# A minibinder against uS19, residue by residue

A loop phenylalanine, set between a proline and a valine, is the most distinctive residue of this site on small ribosomal subunit protein uS19 from Coxiella burnetii.

Target sequence: MPRSTNKGPFVDHHLMKKVDQAQKEGSKRPIKTWSRRSMVVPEMVGLTIAIHNGRQHVPVYISENMVGHKLGEFAITRTFRAHSGDRKAKKEGEK

The starting design was a helical minibinder of 67 residues: DEEDDAVLASIKAQLRRLRRRFRRLIRLYYAMGGTSPEDRRRFFRLIRRYRRLVERQRRQKEAAAAQ

The two are predicted to dock like this:
């Protein structure tokens, strides 16, 4: 049974504009984005995309094996003991 | 081995053709404001095909390395 077809891959329109411009110009400058839910498409391969992880933009070089995954998968916020306390103290304020 | 190289070259060529198709579709998607359900379905089909080819390439490289 196929899943619903009306929810195809999401790619942020503003992100795609920047990607198209970078490819057209041959620019290697990182592209900043907040769109963690955007899918990696082949047009992005070879670019560096700086993906916001809730704290900062993490530069990620896009390779072929990333296509089809969401950008947010590559800018994961990792919790360390160095950050202990903040998460528990702000559990209800963290969204 | 030359058979393994030929298979890998074929996969690379297919990935190149798919990348060209993505480039064209993405231009149309951007120009149309990114709201066409038909274009979204076409993205999804091409993404699945691309990922299958990447996985085939990975398996082929692993098989070649094991020899």
């Amino acid at each position: 049974m196929p899943r619903s077809t009306n929810k195809g891959p999401f790619v942020d329109h503003h992100l795609m504009k920047k990607v198209d411009q970078a490819q057209k110009e041959g620019s290697k400058r990182p592209i900043k984005t907040w769109s963690r839910r955007s899918m990696v498409v082949p047009e992005m391969v070879g670019l560096t995309i700086a993906i916001h992880n809730g704290r900062q933009h993490v530069p990620v070089y896009i390779s072929e094996n990333m296509v089809g995954h969401k950008l947010g998968e590559f800018a994961i916020t990792r919790t360390f003991r160095a950050h202990s306390g903040d998460r528990k103290a702000k559990k209800e304020g963290e969204k | 081995d030359e058979e393994d190289d030929a298979v890998l070259a074929s996969i690379k060529a297919q990935l190149r053709r798919l990348r060209r198709r993505f480039r064209r579709l993405i231009r149309l998607y951007y120009a149309m404001g990114g709201t066409s359900p038909e274009d979204r379905r076409r993205f999804f089909r091409l993404i699945r095909r691309y990922r299958r080819l990447v996985e085939r390439q990975r398996r082929q490289k692993e098989a070649a390395a094991a020899q």

Each candidate was made from the incumbent, meaning the best design so far, and compared with it. All structures and outcomes came from computation, not from experiment.

## Along the two binder helices

The first candidate, F22I with R51S, was predicted to bind about as well as the start. It shrank an aromatic residue on helix 1 and removed a positive charge from helix 2. Neither design could be placed reliably on the target, so the tie said little about either position, and the start stayed.

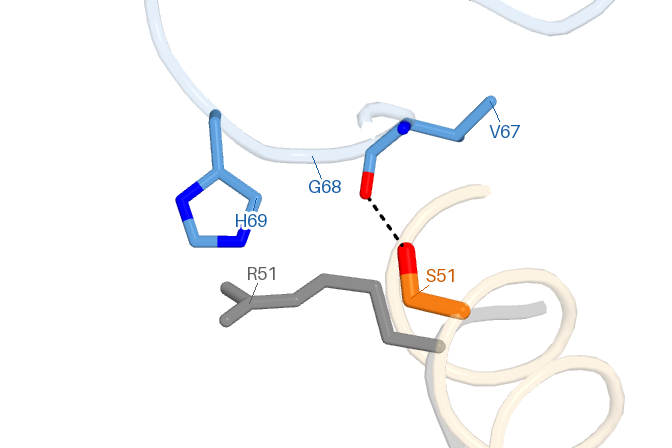
R51S near target Val67, Gly68 and His69, with the old side chain gray, the new one orange and target residues blue. Each close-up shows one of several predicted models, with close polar atoms joined by dashes; the text counts only contacts that most of the models share.

For L15R with R27I against the incumbent, the predicted advantage went to the incumbent. On helix 1, one hydrophobic position became charged and one charged position hydrophobic. The binding mode was still uncertain, leaving no contacts to explain the loss.

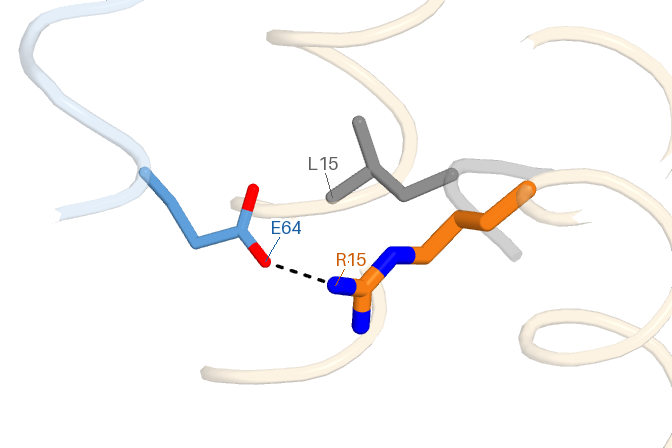
L15R, shown with target Glu64.

With F43A, the binder was expected to bind far more avidly, and this candidate became the incumbent. It had a well-defined pose, in which Ala43 on helix 2 packed against target Phe10. The likely reading was steric: the binder's own ring had occupied space that the target's ring needed, whereas a methyl group left room while keeping the surface nonpolar.

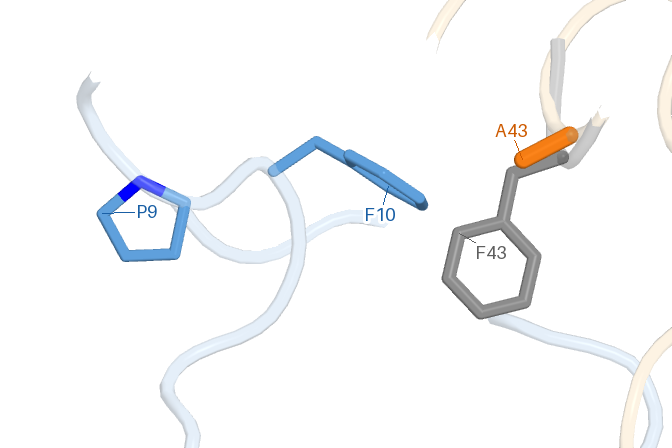
F43A beside target Pro9 and Phe10.

L15N with G34E was computed to lower affinity sharply, and the pose became uncertain again. Binder Leu15 had only grazed target Glu64, and Gly34, in the binder's loop, had made no consistent contact. Losing a helix-friendly leucine or a flexible glycine may have disturbed the binder's fold, but the two effects could not be separated.

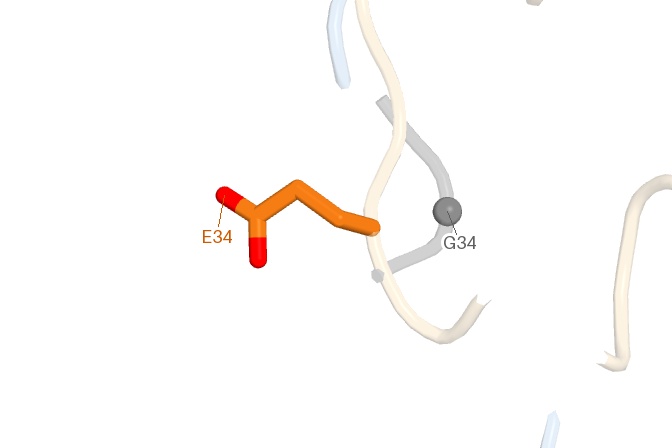
G34E, with the variant laid onto the earlier design's pose and no target residue near enough to draw.

After F22M with Q57Y, the modelled interface was much less stable, with no dependable pose. Binder Phe22 had rested on target Phe10, Val41 and Pro42, while Gln57 on helix 2 had merely brushed target Glu64. Trading that broad ring for a flexible chain was the likelier cause, though it was not tested alone.

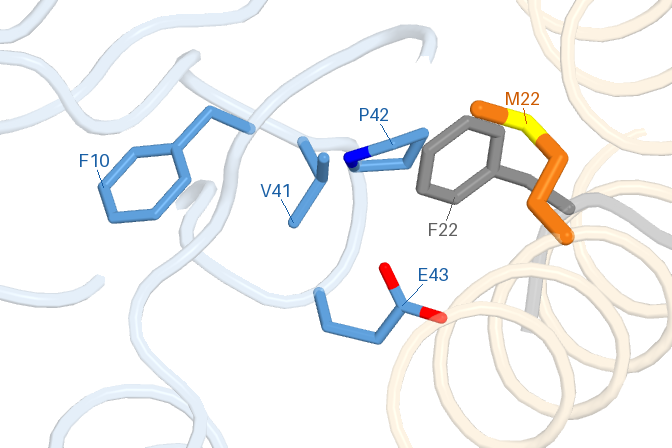
F22M among target Phe10, Val41, Pro42 and Glu43.

## Around the target's Phe10 loop

Between the incumbent and the R40E candidate, the better predicted binder was the incumbent. Arg40 on helix 2 had lain against target Phe10, whereas glutamate only skimmed target Gly8 and Pro9. Binder Phe22 and Ile26 also lost target Phe10, and binder Ile47 lost target Val67, suggesting that in this background the substitution shifted the whole fit.

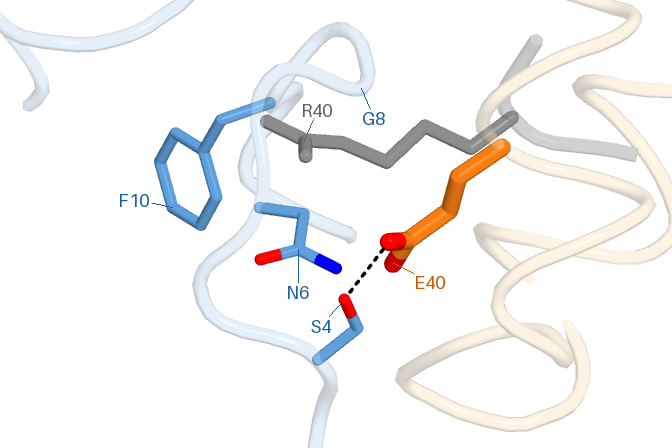
R40E with target Ser4, Asn6, Gly8 and Phe10.

The Y29N candidate was predicted to bind far worse. Tyr29 on helix 1 had touched target Phe10 only lightly, and asparagine made no lasting contact. Yet binder Phe22, Ile26 and Arg40 all came off that ring, while binder Phe44 picked up target Gly8 and Pro9. The tyrosine may have braced the pocket more than its own contact implied.

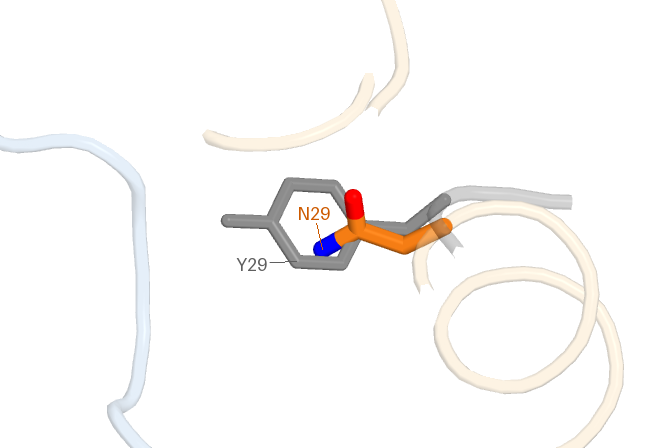
Y29N, with the old binder laid onto the new pose and no target residue close enough to show.

For D39L with R40E against the incumbent, the computed advantage went to the candidate, and both substitutions were carried forward. This time binder Glu40 kept the packing on target Phe10. Binder Tyr29 gained target Pro9, although binder Arg27 lost its salt bridge to target Asp20 and binder Ile47 left target Val41.

Since R40E alone had hurt the same incumbent, D39L made the difference, at least alongside Glu40. Neither residue at binder position 39 touched the target steadily, so the benefit was presumably indirect. Leucine favors helices more than aspartate does, and it also removed a negative charge next to the new glutamate.

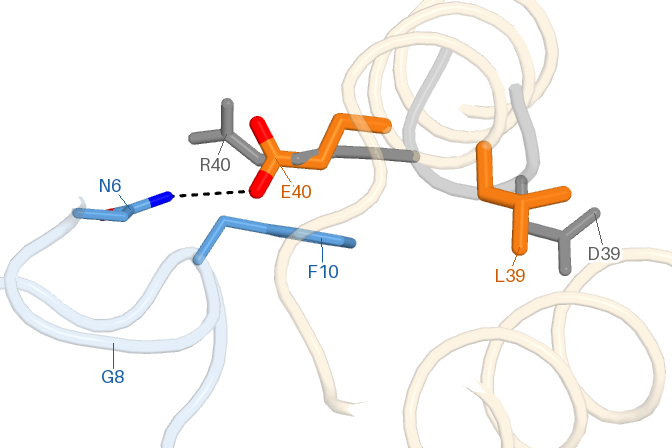
D39L and R40E, shown with target Asn6, Gly8 and Phe10.

With E40D, the binder was expected to bind much less avidly. The aspartate left target Phe10 for Lys7 and Gly8, hydrogen bonding to the latter's backbone. Binder Phe22 and Tyr29 lost target Phe10, and binder Tyr30 lost target Pro9. With the charge unchanged, the shorter reach or aspartate's poorer fit to a helix probably mattered, and the new hydrogen bond did not compensate.

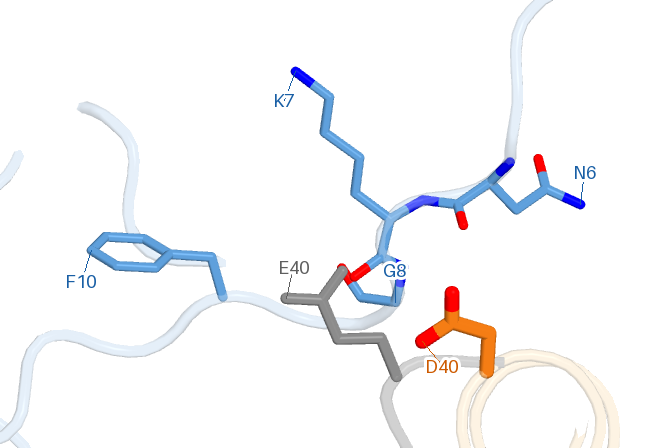
E40D near target Asn6, Lys7, Gly8 and Phe10.

F44Y came out as affinity-lowering in the predictions. Phe44 on helix 2 had spanned target Phe10 and Met39, but tyrosine kept only Met39, and binder Tyr30 slipped off target Pro9. The added hydroxyl may have been awkward to accommodate between nonpolar side chains.

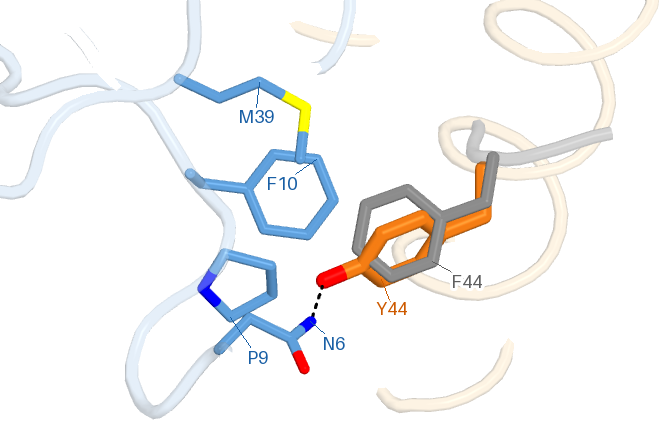
F44Y with target Asn6, Pro9, Phe10 and Met39.

After F44Q, the modelled interface was also less stable. Glutamine made only glancing contact with target Phe10 and Met39, and binder Tyr30 again lost target Pro9. Taken together, the two substitutions suggested that this spot preferred a fully nonpolar ring.

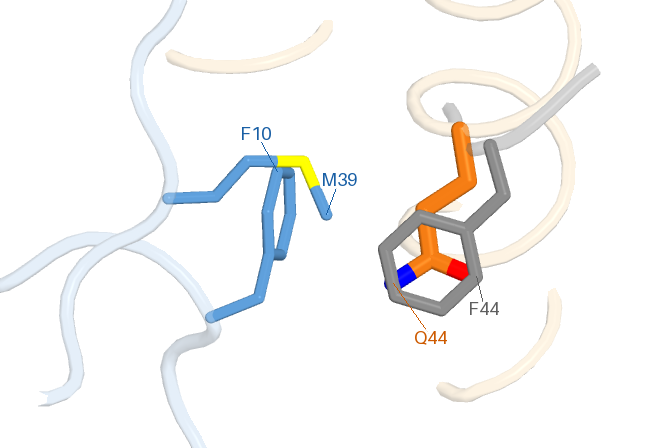
F44Q beside target Phe10 and Met39.

## The target's Pro42 and Val67 patch

Between the incumbent and the Y50K candidate, the incumbent was by far the better predicted binder. Tyr50 on helix 2 had covered target Pro42 and Val67, and with lysine the binder could no longer be placed with confidence. A flexible, charged chain was probably a poor replacement for a flat ring over these hydrophobic residues.

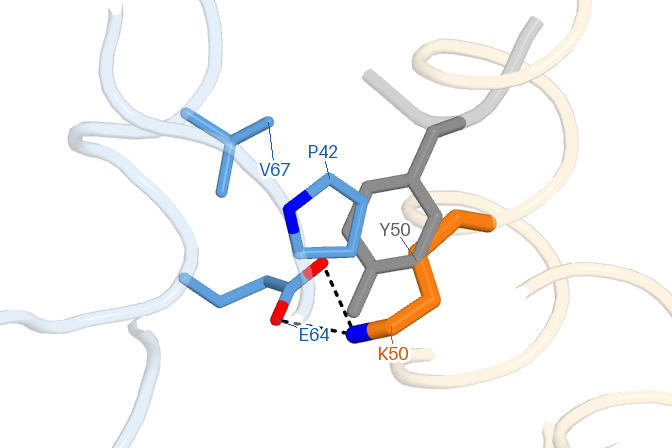
Y50K near target Pro42, Glu64 and Val67.

The candidate with I26M and R51M was predicted to bind about as well as the incumbent, and was not kept. Met26 on helix 1 met target Phe10 as isoleucine had. Binder Met51 gave up arginine's hydrogen bonds to target His69 and the Val67 backbone, but lay against Val67 and Gly68. Binder Arg23 gained a salt bridge to target Asp20 and binder Ile47 reached target Val41, so gains and losses may have cancelled.

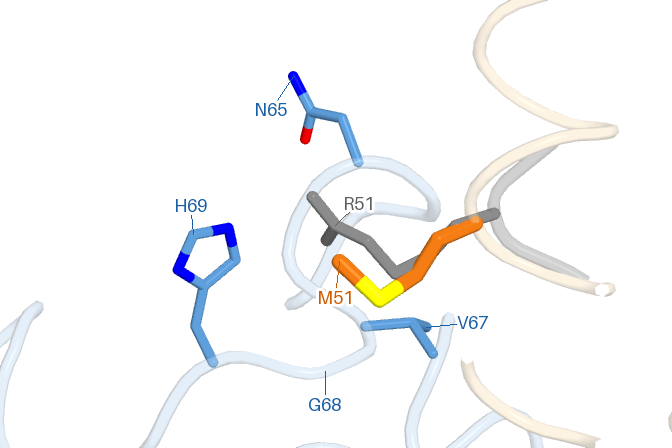
R51M with target Asn65, Val67, Gly68 and His69.

For F22Y with R51M, the predicted advantage lay heavily with the incumbent. Binder Tyr22 kept target Val41 and Pro42 but exchanged Phe10 for Glu43, while binder Met51 and Ile47 behaved as in the previous candidate. Because R51M had been tolerated there, albeit with a different partner, suspicion fell on the tyrosine's hydroxyl, which may have steered the ring toward a more polar neighbor.

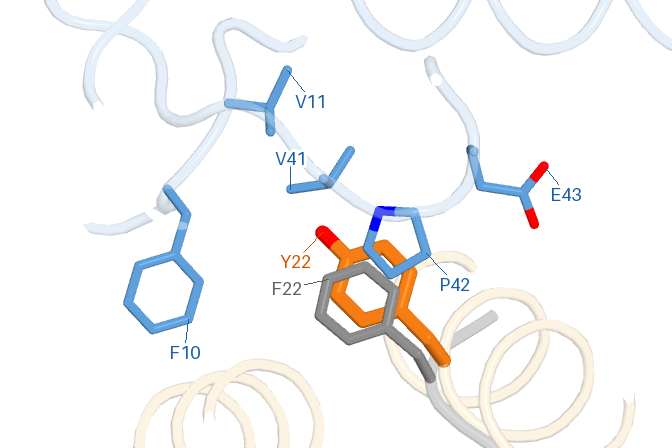
F22Y among target Phe10, Val11, Val41, Pro42 and Glu43.

## Where helix 1 faces the target

With Y30I and R51V, the binder was expected to bind far less avidly. Binder Tyr30 had packed against target Pro9, His13 and Met16 and hydrogen bonded to the Val11 backbone. Isoleucine, lacking both ring and hydroxyl, met target Met16 and Lys17 instead. Binder Val51 still touched target Val67 but lost arginine's hydrogen bonds.

Elsewhere, binder Arg19 lost target Pro42 and binder Tyr29 lost target Pro9. New contacts, including a salt bridge from binder Arg27 to target Asp20, did not make up for it. Either substitution, or both, could have been responsible.

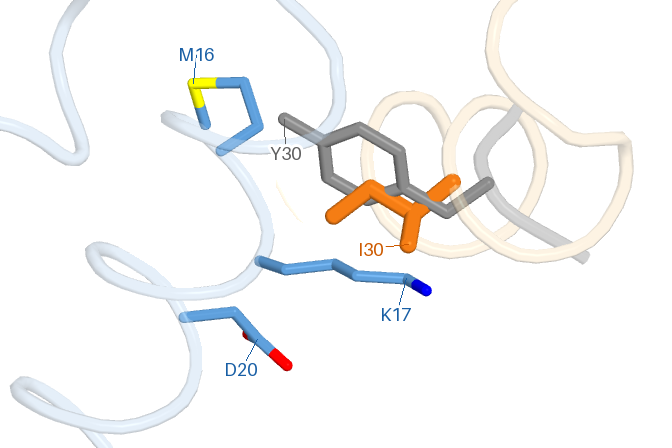
Y30I with target Met16, Lys17 and Asp20, the old binder laid onto the new pose.

I26M with A43L was computed to be strongly affinity-lowering. Binder Leu43 sat on target Pro9 instead of Phe10, and binder Met26 left that ring to graze target Val11 and Val41. Binder Phe22 and Tyr29 lost the ring too, while binder Glu40 and Phe44 moved onto target Gly8. Leucine was not tested alone, but crowding at position 43 fitted the earlier gain from replacing phenylalanine with alanine.

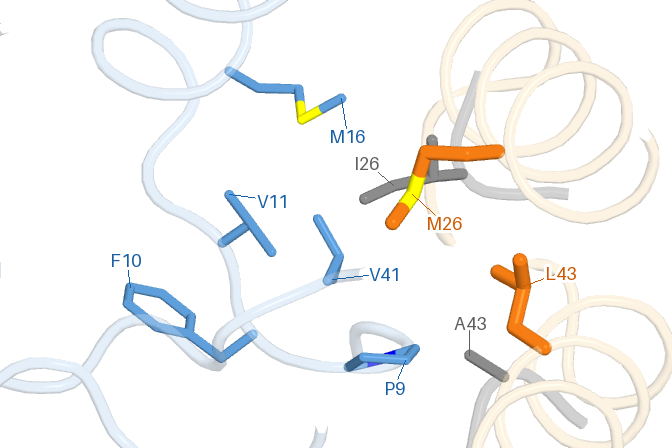
I26M and A43L with target Pro9, Phe10, Val11, Met16 and Val41.

After R23N with I26M, the modelled interface was more stable, and both substitutions were kept. Binder Arg23 had simply packed against target Glu43, whereas asparagine added a hydrogen bond, and binder Arg19 gained a salt bridge to the same glutamate. Binder Met26 held target Phe10 and extended to Val11. A short amide donor and a long nonpolar chain each seemed suited to their neighbors, but neither could be credited alone.

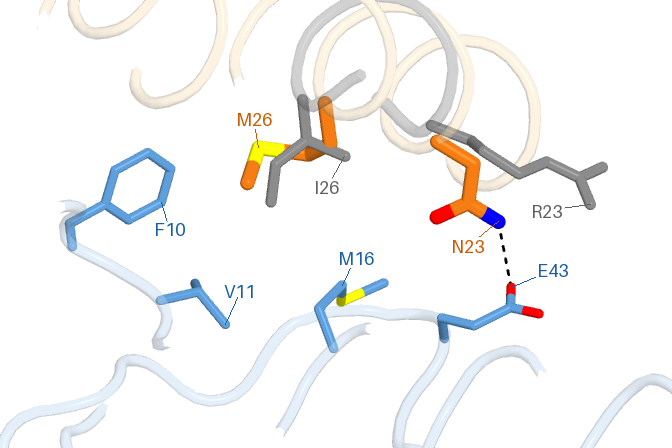
R23N and I26M with target Phe10, Val11, Met16 and Glu43.

## The interface as a whole

The best design carried R23N, I26M, D39L, R40E and F43A. Its interface was confidently modelled, and it was predicted to bind far better than the start.

Final sequence: DEEDDAVLASIKAQLRRLRRRFNRLMRLYYAMGGTSPELERRAFRLIRRYRRLVERQRRQKEAAAAQ

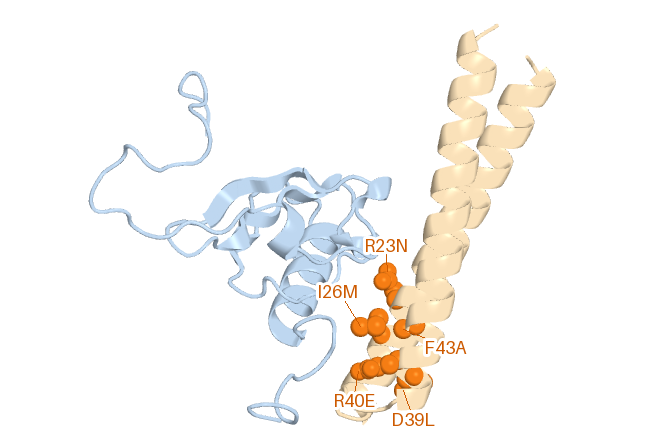
The whole final complex, with the target pale blue, the binder pale orange and side chains that differ from the start as orange spheres.

Above all, the predictions favored a pocket around target Phe10. Binder position 43 did best with a small alanine, with Phe22, Met26, Tyr29, Glu40 and Phe44 completing the lining. Glutamate at binder position 40 was favored only together with Leu39.

Beside the pocket, the models favored nonpolar cover for target Pro42 and Val67, supplied by binder Ile47 and Tyr50. Polar groups secured the edges: binder Tyr30 bonded to the target's Val11 backbone, binder Arg19 and Asn23 to target Glu43, and binder Tyr50 to target Glu64. Binder Arg51 bonded to target Val67 and His69, although methionine was tolerated there in one pairing.

The binder changes to avoid, as predicted, were bulk at 43, aspartate at 40, added polarity at 44, asparagine at 29 and lysine at 50. Replacing Phe22 or Tyr30 also looked risky, though that evidence came only from paired substitutions. New contacts elsewhere never made up for pulling binder Phe22 away from target Phe10.